# A nanobody interface with a bacterial anti-sigma factor antagonist

The target was a bacterial anti-sigma factor antagonist, possibly a single domain of the full protein. Its site was largely helical, with exposed leucine and methionine side chains bordered by polar and charged residues and by neighbouring loops.

Target sequence: MEINKAISNQNVIITLKGRLDTMTAPQLDDEAKSIDFDEVETVTLNLKDLEYISSSGLRVILALYKNLKSKGGNLKIVNVSNTIMELFSMTGMADYLDIKQG

Starting nanobody (VHH) sequence: EVQLVESGGGLVQPGGSLTLSCAASGFTINNVVMAWYRQAPGKKRELVAGIDNEELISYMDSVKGRFTISRDNAKNSVYLQMNSLRAEDTAVYYCAALVLLRRLTLYWGQGTLVTVSS

The two are predicted to dock like this:
């Protein structure tokens, strides 16, 4: 899985390519832990090229959401494919995450 | 070939209970997100309950506290326990799975009819 992180002022854009599964979830978790949540307003996950998310990947996204919210920040998820959107829906994540299909 | 086969539907009185079963073949459910949907006459298909491989479970608001989704990896099966059934629960219930073979694909069962009527 490829992860690209771009930082501008109080905004972080994380772009994921490939599969976010049990084998690759720790890679995203490490990137998320390097974020200074006291200085970040918004983290945007760009999932345009993401092919799959496992339950392990979902838990990392949840942890990121929780950390941002506890510091007054926001998590946005953009460019979600129809099948990945269905996965978010089936797991109840679509009810409280800010997700845009794209 | 991926197949999902639902069973357990039928006619039941209001306040009654039913257990729906979904037997999967062509893949193992161990690492697959599974769900139950339903479609009442004249309405859109709606998500009832979902379950992942690690106990992340979701329910639509109207069934919380009455319905329970569960999985049995050894039997490659998913269940929906429906209690305190109401007339508005009348629908065809579908088992669904997001399976990664060549690409992530949503598969559906044939459906099982649940009728809640006096």
């Amino acid at each position: 899985m490829e992860i690209n992180k771009a930082i501008s002022n109080q905004n972080v854009i994380i772009t994921l390519k490939g599969r976010l599964d049990t084998m690759t979830a720790p890679q995203l978790d490490d990137e998320a832990k390097s974020i200074d949540f006291d200085e970040v307003e918004t983290v945007t996950l760009n999932l345009k090229d993401l092919e799959y998310i496992s339950s392990s990947g979902l838990r990392v996204i949840l942890a990121l959401y929780k950390n941002l919210k506890s510091k007054g920040g926001n998590l946005k998820i953009v460019n979600v494919s129809n099948t990945i959107m269905e996965l978010f829906s089936m797991t109840g994540m679509a009810d409280y995450l800010d997700i845009k299909q794209g | 070939e991926v197949q999902l086969v639902e069973s357990g539907g039928g006619l039941v009185q209001p306040g009654g209970s039913l257990t729906l079963s979904c037997a999967a073949s062509g893949f193992t459910i161990n690492n697959v997100v599974m769900a139950w949907y339903r479609q009442a006459p004249g309405k859109k298909r709606e998500l009832v309950a979902g379950i992942d491989n690690e106990e992340l479970i979701s329910y639509m608001d109207s069934v919380k506290g009455r319905f329970t989704i569960s999985r049995d990896n050894a039997k490659n099966s998913v269940y929906l326990q429906m209690n305190s059934l109401r007339a508005e629960d009348t629908a065809v219930y579908y088992c669904a799975a997001l399976v990664l073979l060549r690409r992530l694909t949503l598969y559906w069962g044939q459906g099982t009819l649940v009728t809640v009527s006096s």

Residues were numbered sequentially along each chain, not by an antibody scheme. All structures and effects on binding were computed rather than measured, with each outcome reflecting how a structure predictor judged the interface. Each round tested one binder substitution against the incumbent, the best design up to that point.

In the starting model, binder V33, A35, L47 and L98 gathered around target M90, while L100 and L104 of CDR3 lay against target Y52. In CDR2, D52 and E54 formed salt bridges with target R59. Framework Y37 hydrogen-bonded to target E86, and framework S58 to the backbone of target M90.

## CDR1 and the surface around target M90

In round 1, N31D in CDR1 ranked better than the start and became the incumbent. The aspartate kept the asparagine's backbone hydrogen bond to target Y52, and binder L100 gained contact with target R19. A negative charge may have suited a site bordered by arginines, although no new salt bridge appeared.

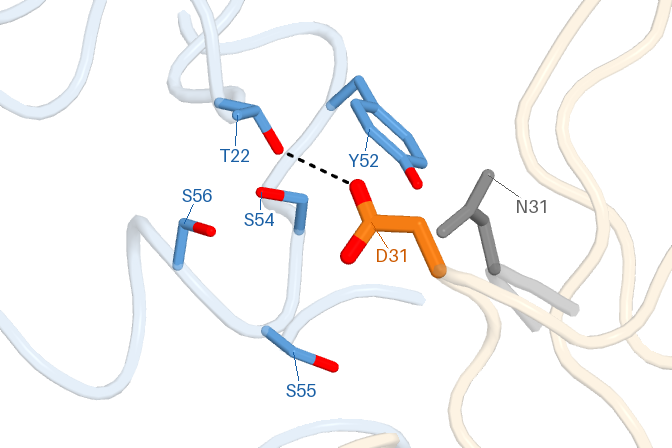
N31D near target Y52, S54 and S55, with the old side chain gray, the new one orange and target residues blue. The close-ups each come from a single predicted structure, whose polar contacts are dashed; a bond that most other predictions lack is treated as absent in the text.

Round 2 tested G50P in CDR2, which ranked far worse. The glycine had only grazed target M90, and the variant could not be placed reliably. Proline adds bulk and restricts the backbone, either of which may have been hard to accommodate.

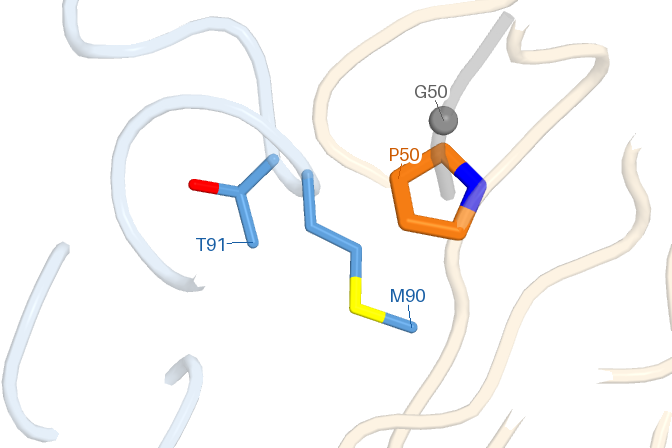
G50P beside target M90 and T91.

V33I in CDR1 underperformed in silico in round 3. Valine had rested against target L87, M90 and T91, whereas isoleucine yielded no dependable model of the complex. Its extra carbon may have crowded this patch.

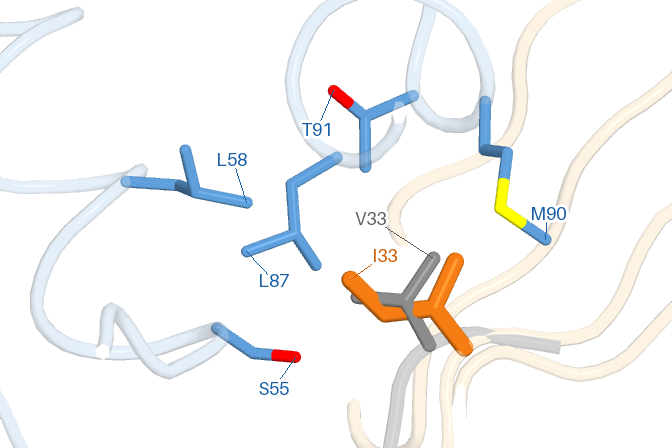
V33I facing target L87, M90 and T91.

In round 4, V33A reduced predicted binding, and valine was retained. The binding geometry was again uncertain. In this background, the binder may have depended on valine's reach toward target L87, M90 and T91.

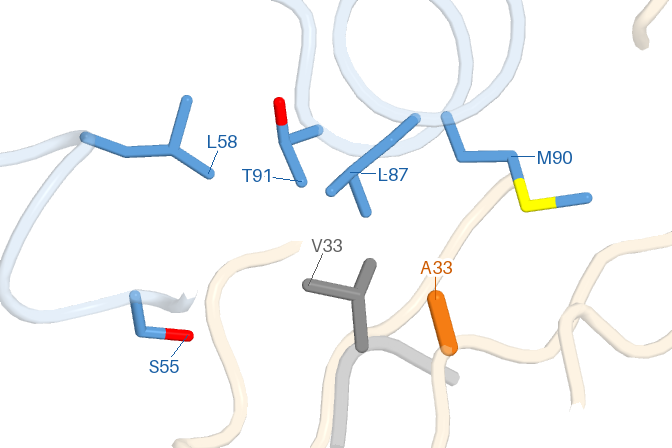
V33A with target L58, L87, M90 and T91.

## CDR3 at target Y52

Round 5 introduced L104G, which ranked worse and was dropped. Leucine had packed against target Y52 and T83, but glycine merely brushed target E51 and T83. Binder D31 traded its bond to target Y52 for hydrogen bonds to target S54, S55 and S56, while binder Y37 and S58 lost contacts with target M90. Removing the hydrophobic side chain appeared to shift the wider interface.

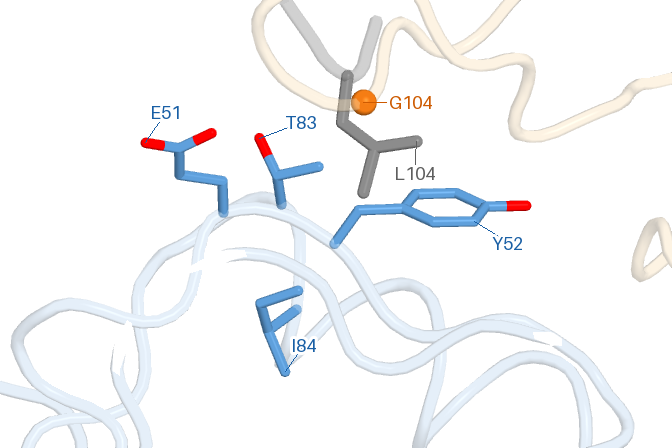
L104G near target E51, Y52 and T83.

## CDR2 between target R59 and M90

With L56R in round 6, predicted binding was reduced. Leucine had made only marginal contact with target L58 and R59, and the arginine variant had no reliable placement. Repulsion from target R59 was a plausible cause.

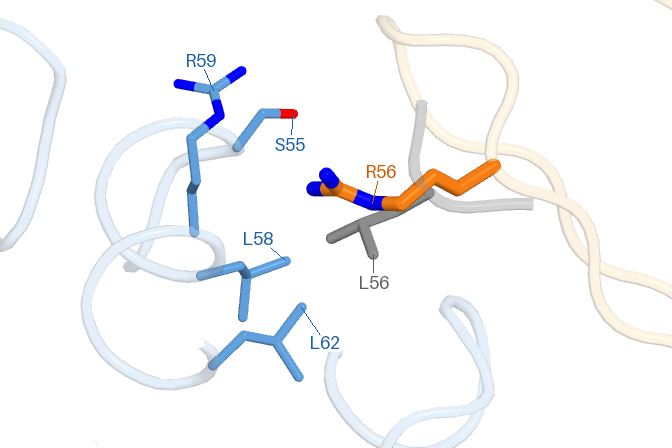
L56R alongside target L58, R59 and L62.

E54Q left predicted binding essentially unchanged in round 7 and was not adopted. A hydrogen bond replaced the salt bridge to target R59, packing against that arginine persisted, and binder L56 gained contact with target M93. The negative charge therefore seemed dispensable.

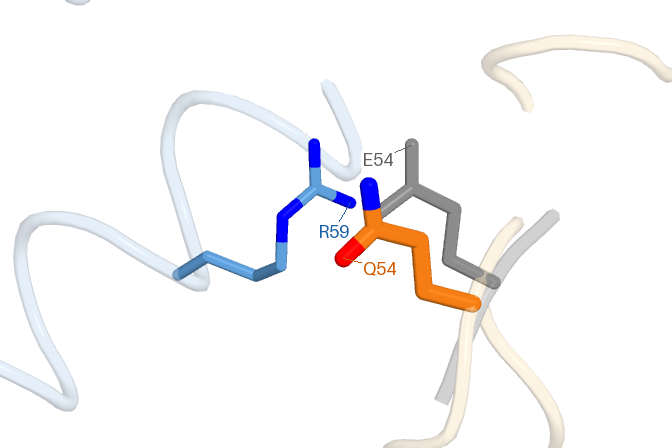
E54Q next to target R59.

In round 8, E54Y ranked about level with the incumbent, so glutamate stayed. Tyrosine gave up the salt bridge and lay across target S55, S56 and R59. Binder D31 gained contacts with target S54 and S55, while binder Y37 and L106 lost packing on target M90 and E86, respectively. These gains and losses may have cancelled.

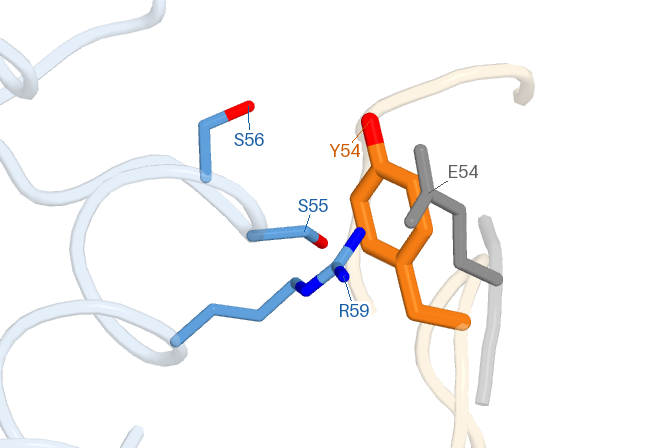
E54Y with target S55, S56 and R59.

Round 9 tested G50W, which underperformed by a wide margin in silico. No trustworthy complex was obtained. Since even glycine skimmed target M90, there was probably no room for an indole ring.

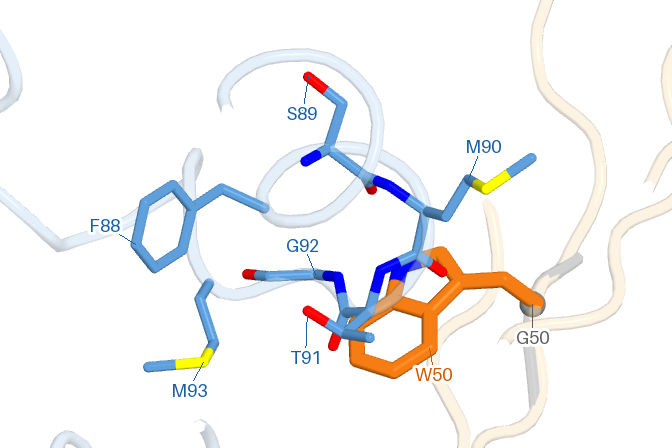
G50W laid onto the earlier design's pose, near target S89, M90, T91 and G92.

G50D, in round 10, sharply reduced predicted binding and left the binder's orientation unresolved. Where glycine had lightly met target M90, aspartate would have added both volume and a charge that is costly to bury.

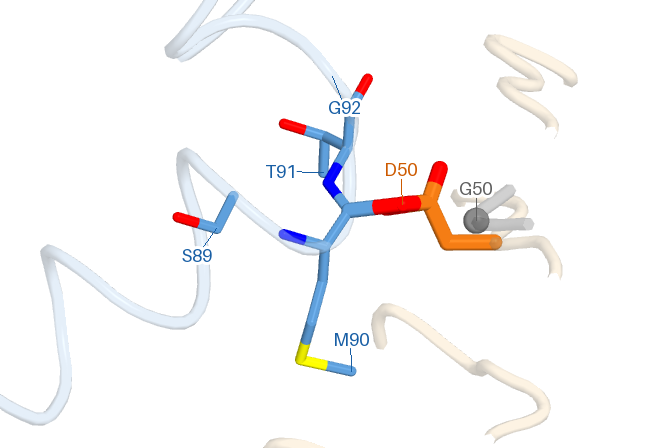
G50D opposite target S89, M90 and T91.

In round 11, L56Y ranked far better and joined N31D in the incumbent. Leucine had hardly reached target L58 and R59, whereas tyrosine packed against target S55, L58 and T91. Nearby, binder E54 moved its packing from target R59 to target S55, and binder D52 ceased packing on that serine. The large, uncharged ring probably filled space that leucine had left open, without arginine's electrostatic penalty.

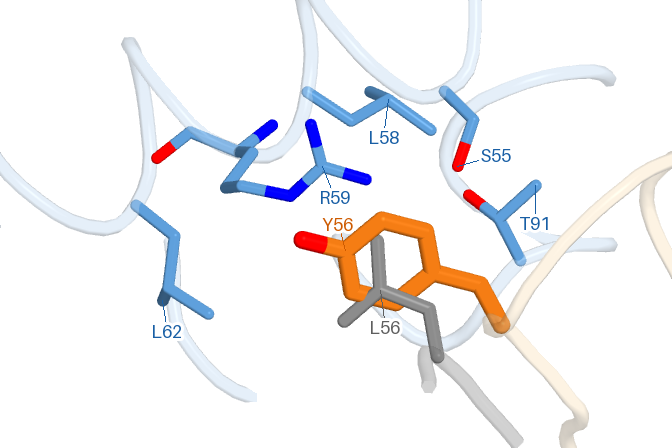
L56Y among target S55, L58, R59 and T91.

## The CDR3 and CDR2 flanks

Round 12 placed L100W in CDR3, and the variant ranked far worse than the new incumbent. Leucine had rested on target Y52, but the tryptophan variant could not be positioned with confidence. The contacts did not reveal why.

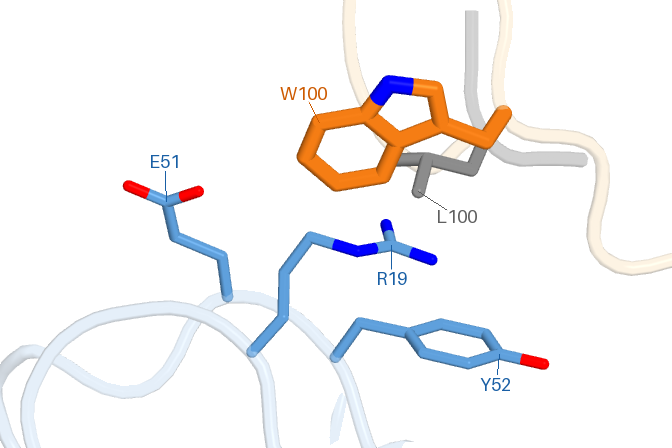
L100W near target R19, E51 and Y52.

E54K greatly reduced predicted binding in round 13. Glutamate had contacted target S55 and paired with target R59, while lysine gave no credible bound arrangement. Because neutral residues had been tolerated here, albeit before L56Y, a positive charge facing the arginine was the likely problem.

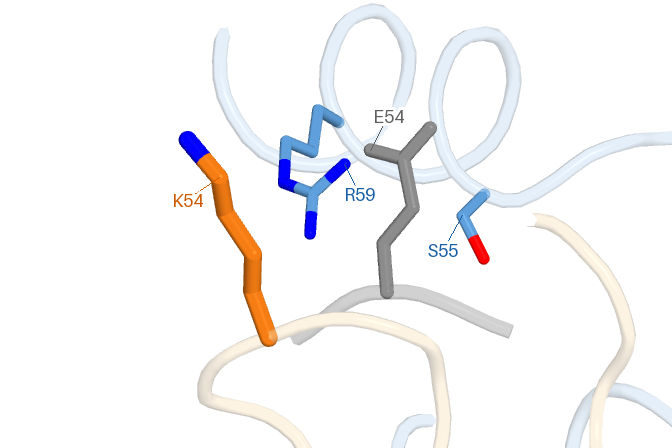
E54K beside target S55 and R59.

In round 14, G50L ranked far worse, and glycine again remained. Its glancing contact with target M90 gave way to an unreliable model. That a hydrophobic residue fared as poorly as proline, tryptophan and aspartate suggested a limit on space or backbone shape rather than on polarity.

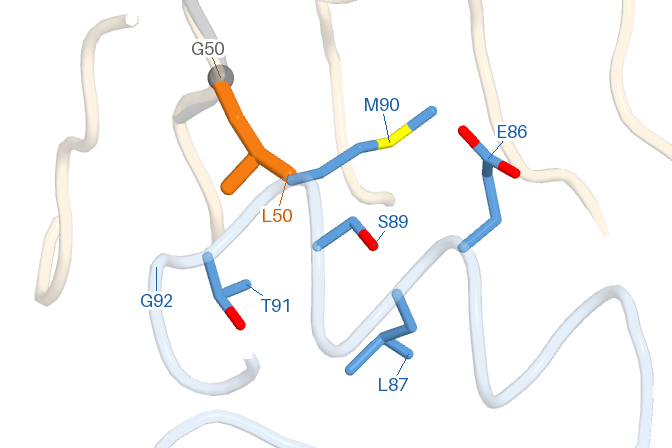
G50L superimposed on the earlier design's pose, with target L87, S89, M90 and T91.

D52L outperformed the incumbent in silico in round 15 and was carried forward. By then the aspartate was hydrogen-bonded to target S55, without its initial salt bridge. Leucine instead packed against target S55 and T91. Binder S58 gained a hydrogen bond to the backbone of target S89, and binder E54 lost its packing on target S55. A nonpolar side chain may have better suited a surface now shared with binder Y56.

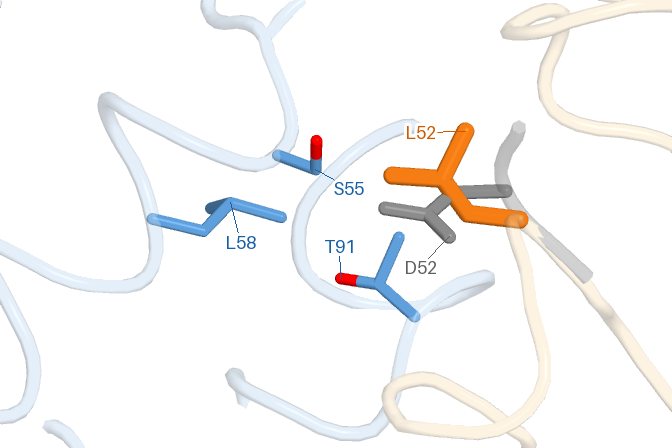
D52L facing target S55, L58 and T91.

Round 16 repeated L100W, and this time predicted binding was about unchanged, so leucine was kept. Tryptophan preserved leucine's contacts with target R19 and Y52 and also reached target E51, to no evident benefit. Only D52L distinguished this variant from that of round 12, suggesting that better CDR2 packing made the large ring tolerable.

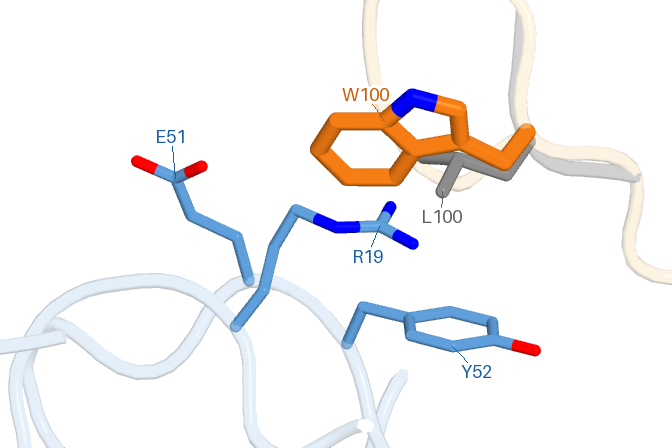
L100W with target R19, E51 and Y52.

## The central patch at target L87 and M90

In round 17, V33A was tested again, improved predicted binding and entered the incumbent. Valine had contacted target M90 and T91, whereas alanine touched only the methionine. Binder R102 also gained a backbone hydrogen bond to target R19. The reversal from round 4 may have arisen because binder L52 and Y56 now covered target T91, letting a smaller residue ease the fit. Their separate contributions were not tested.

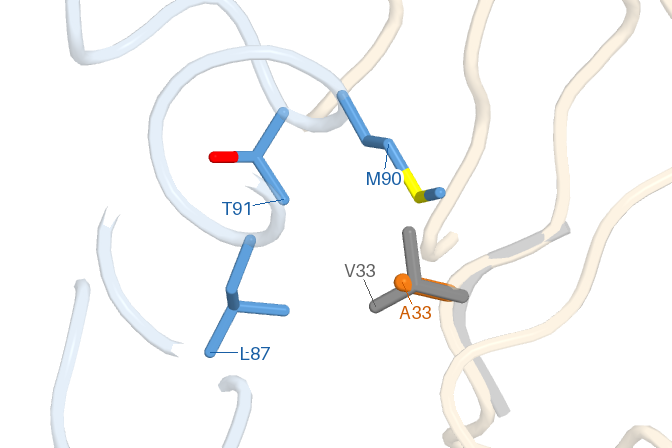
V33A beside target L87, M90 and T91.

Round 18 tested L98I in CDR3, which ranked worse and was not kept. Both isomers packed against target T83, E86, L87 and M90. Binder L104 gained contact with target I84, but binder R102 lost its backbone bond to target R19. Branching closer to the backbone may have displaced the loop, though the local contacts did not explain the result.

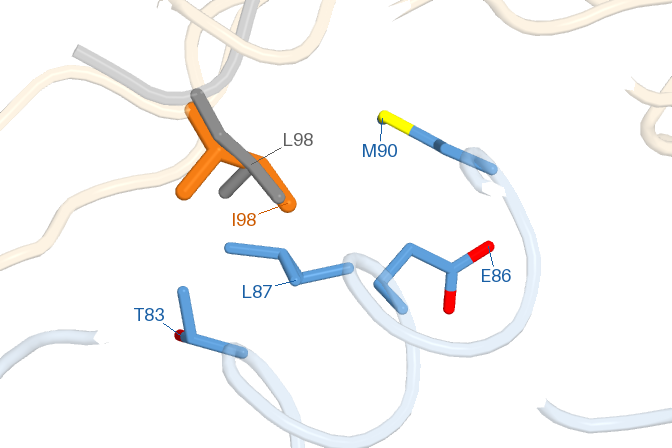
L98I against target T83, E86, L87 and M90.

## The whole interface

The best design carried N31D, V33A, D52L and L56Y. It ranked far better than the start, and its interface was predicted with confidence.

Final sequence: EVQLVESGGGLVQPGGSLTLSCAASGFTINDVAMAWYRQAPGKKRELVAGILNEEYISYMDSVKGRFTISRDNAKNSVYLQMNSLRAEDTAVYYCAALVLLRRLTLYWGQGTLVTVSS

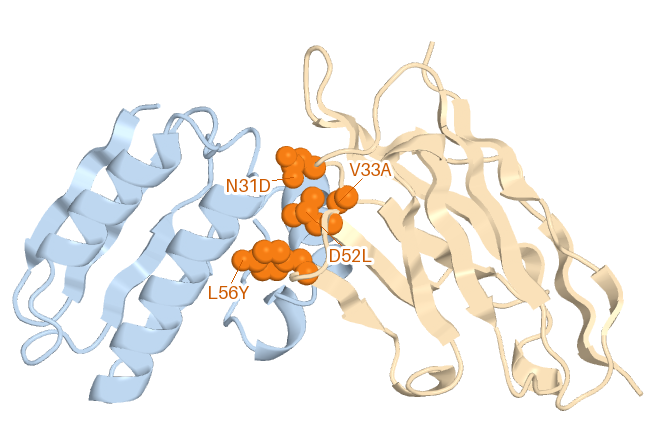
The final complex, with the target pale blue, the binder pale orange and side chains that differ from the start shown as orange spheres.

The predictions favored a close hydrophobic fit around target M90, supplied by binder A33, A35, Y37, L47 and L98. Hydrogen bonds from binder Y37 to target E86, and from binder S58 to the backbone of target S89 and M90, bordered this core. The adjoining surface at target S55, L58 and T91 was best served by an aromatic ring at binder position 56 and a nonpolar side chain at position 52. Alanine at binder position 33 was preferred only in the design that had both.

Near target R19 and Y52, the predictions favored aspartate at binder position 31 and retention of the leucines at positions 100 and 104. Near target R59, binder position 54 accepted acidic or neutral residues, and binder E55 supplied the salt bridge in the final model. The binder changes to avoid were positive charge at positions 54 and 56, replacement of G50, isoleucine at positions 33 and 98, and loss of the L104 side chain. Tryptophan at position 100 was at best neutral and, like V33A, showed that a substitution's predicted value depended on the rest of the interface.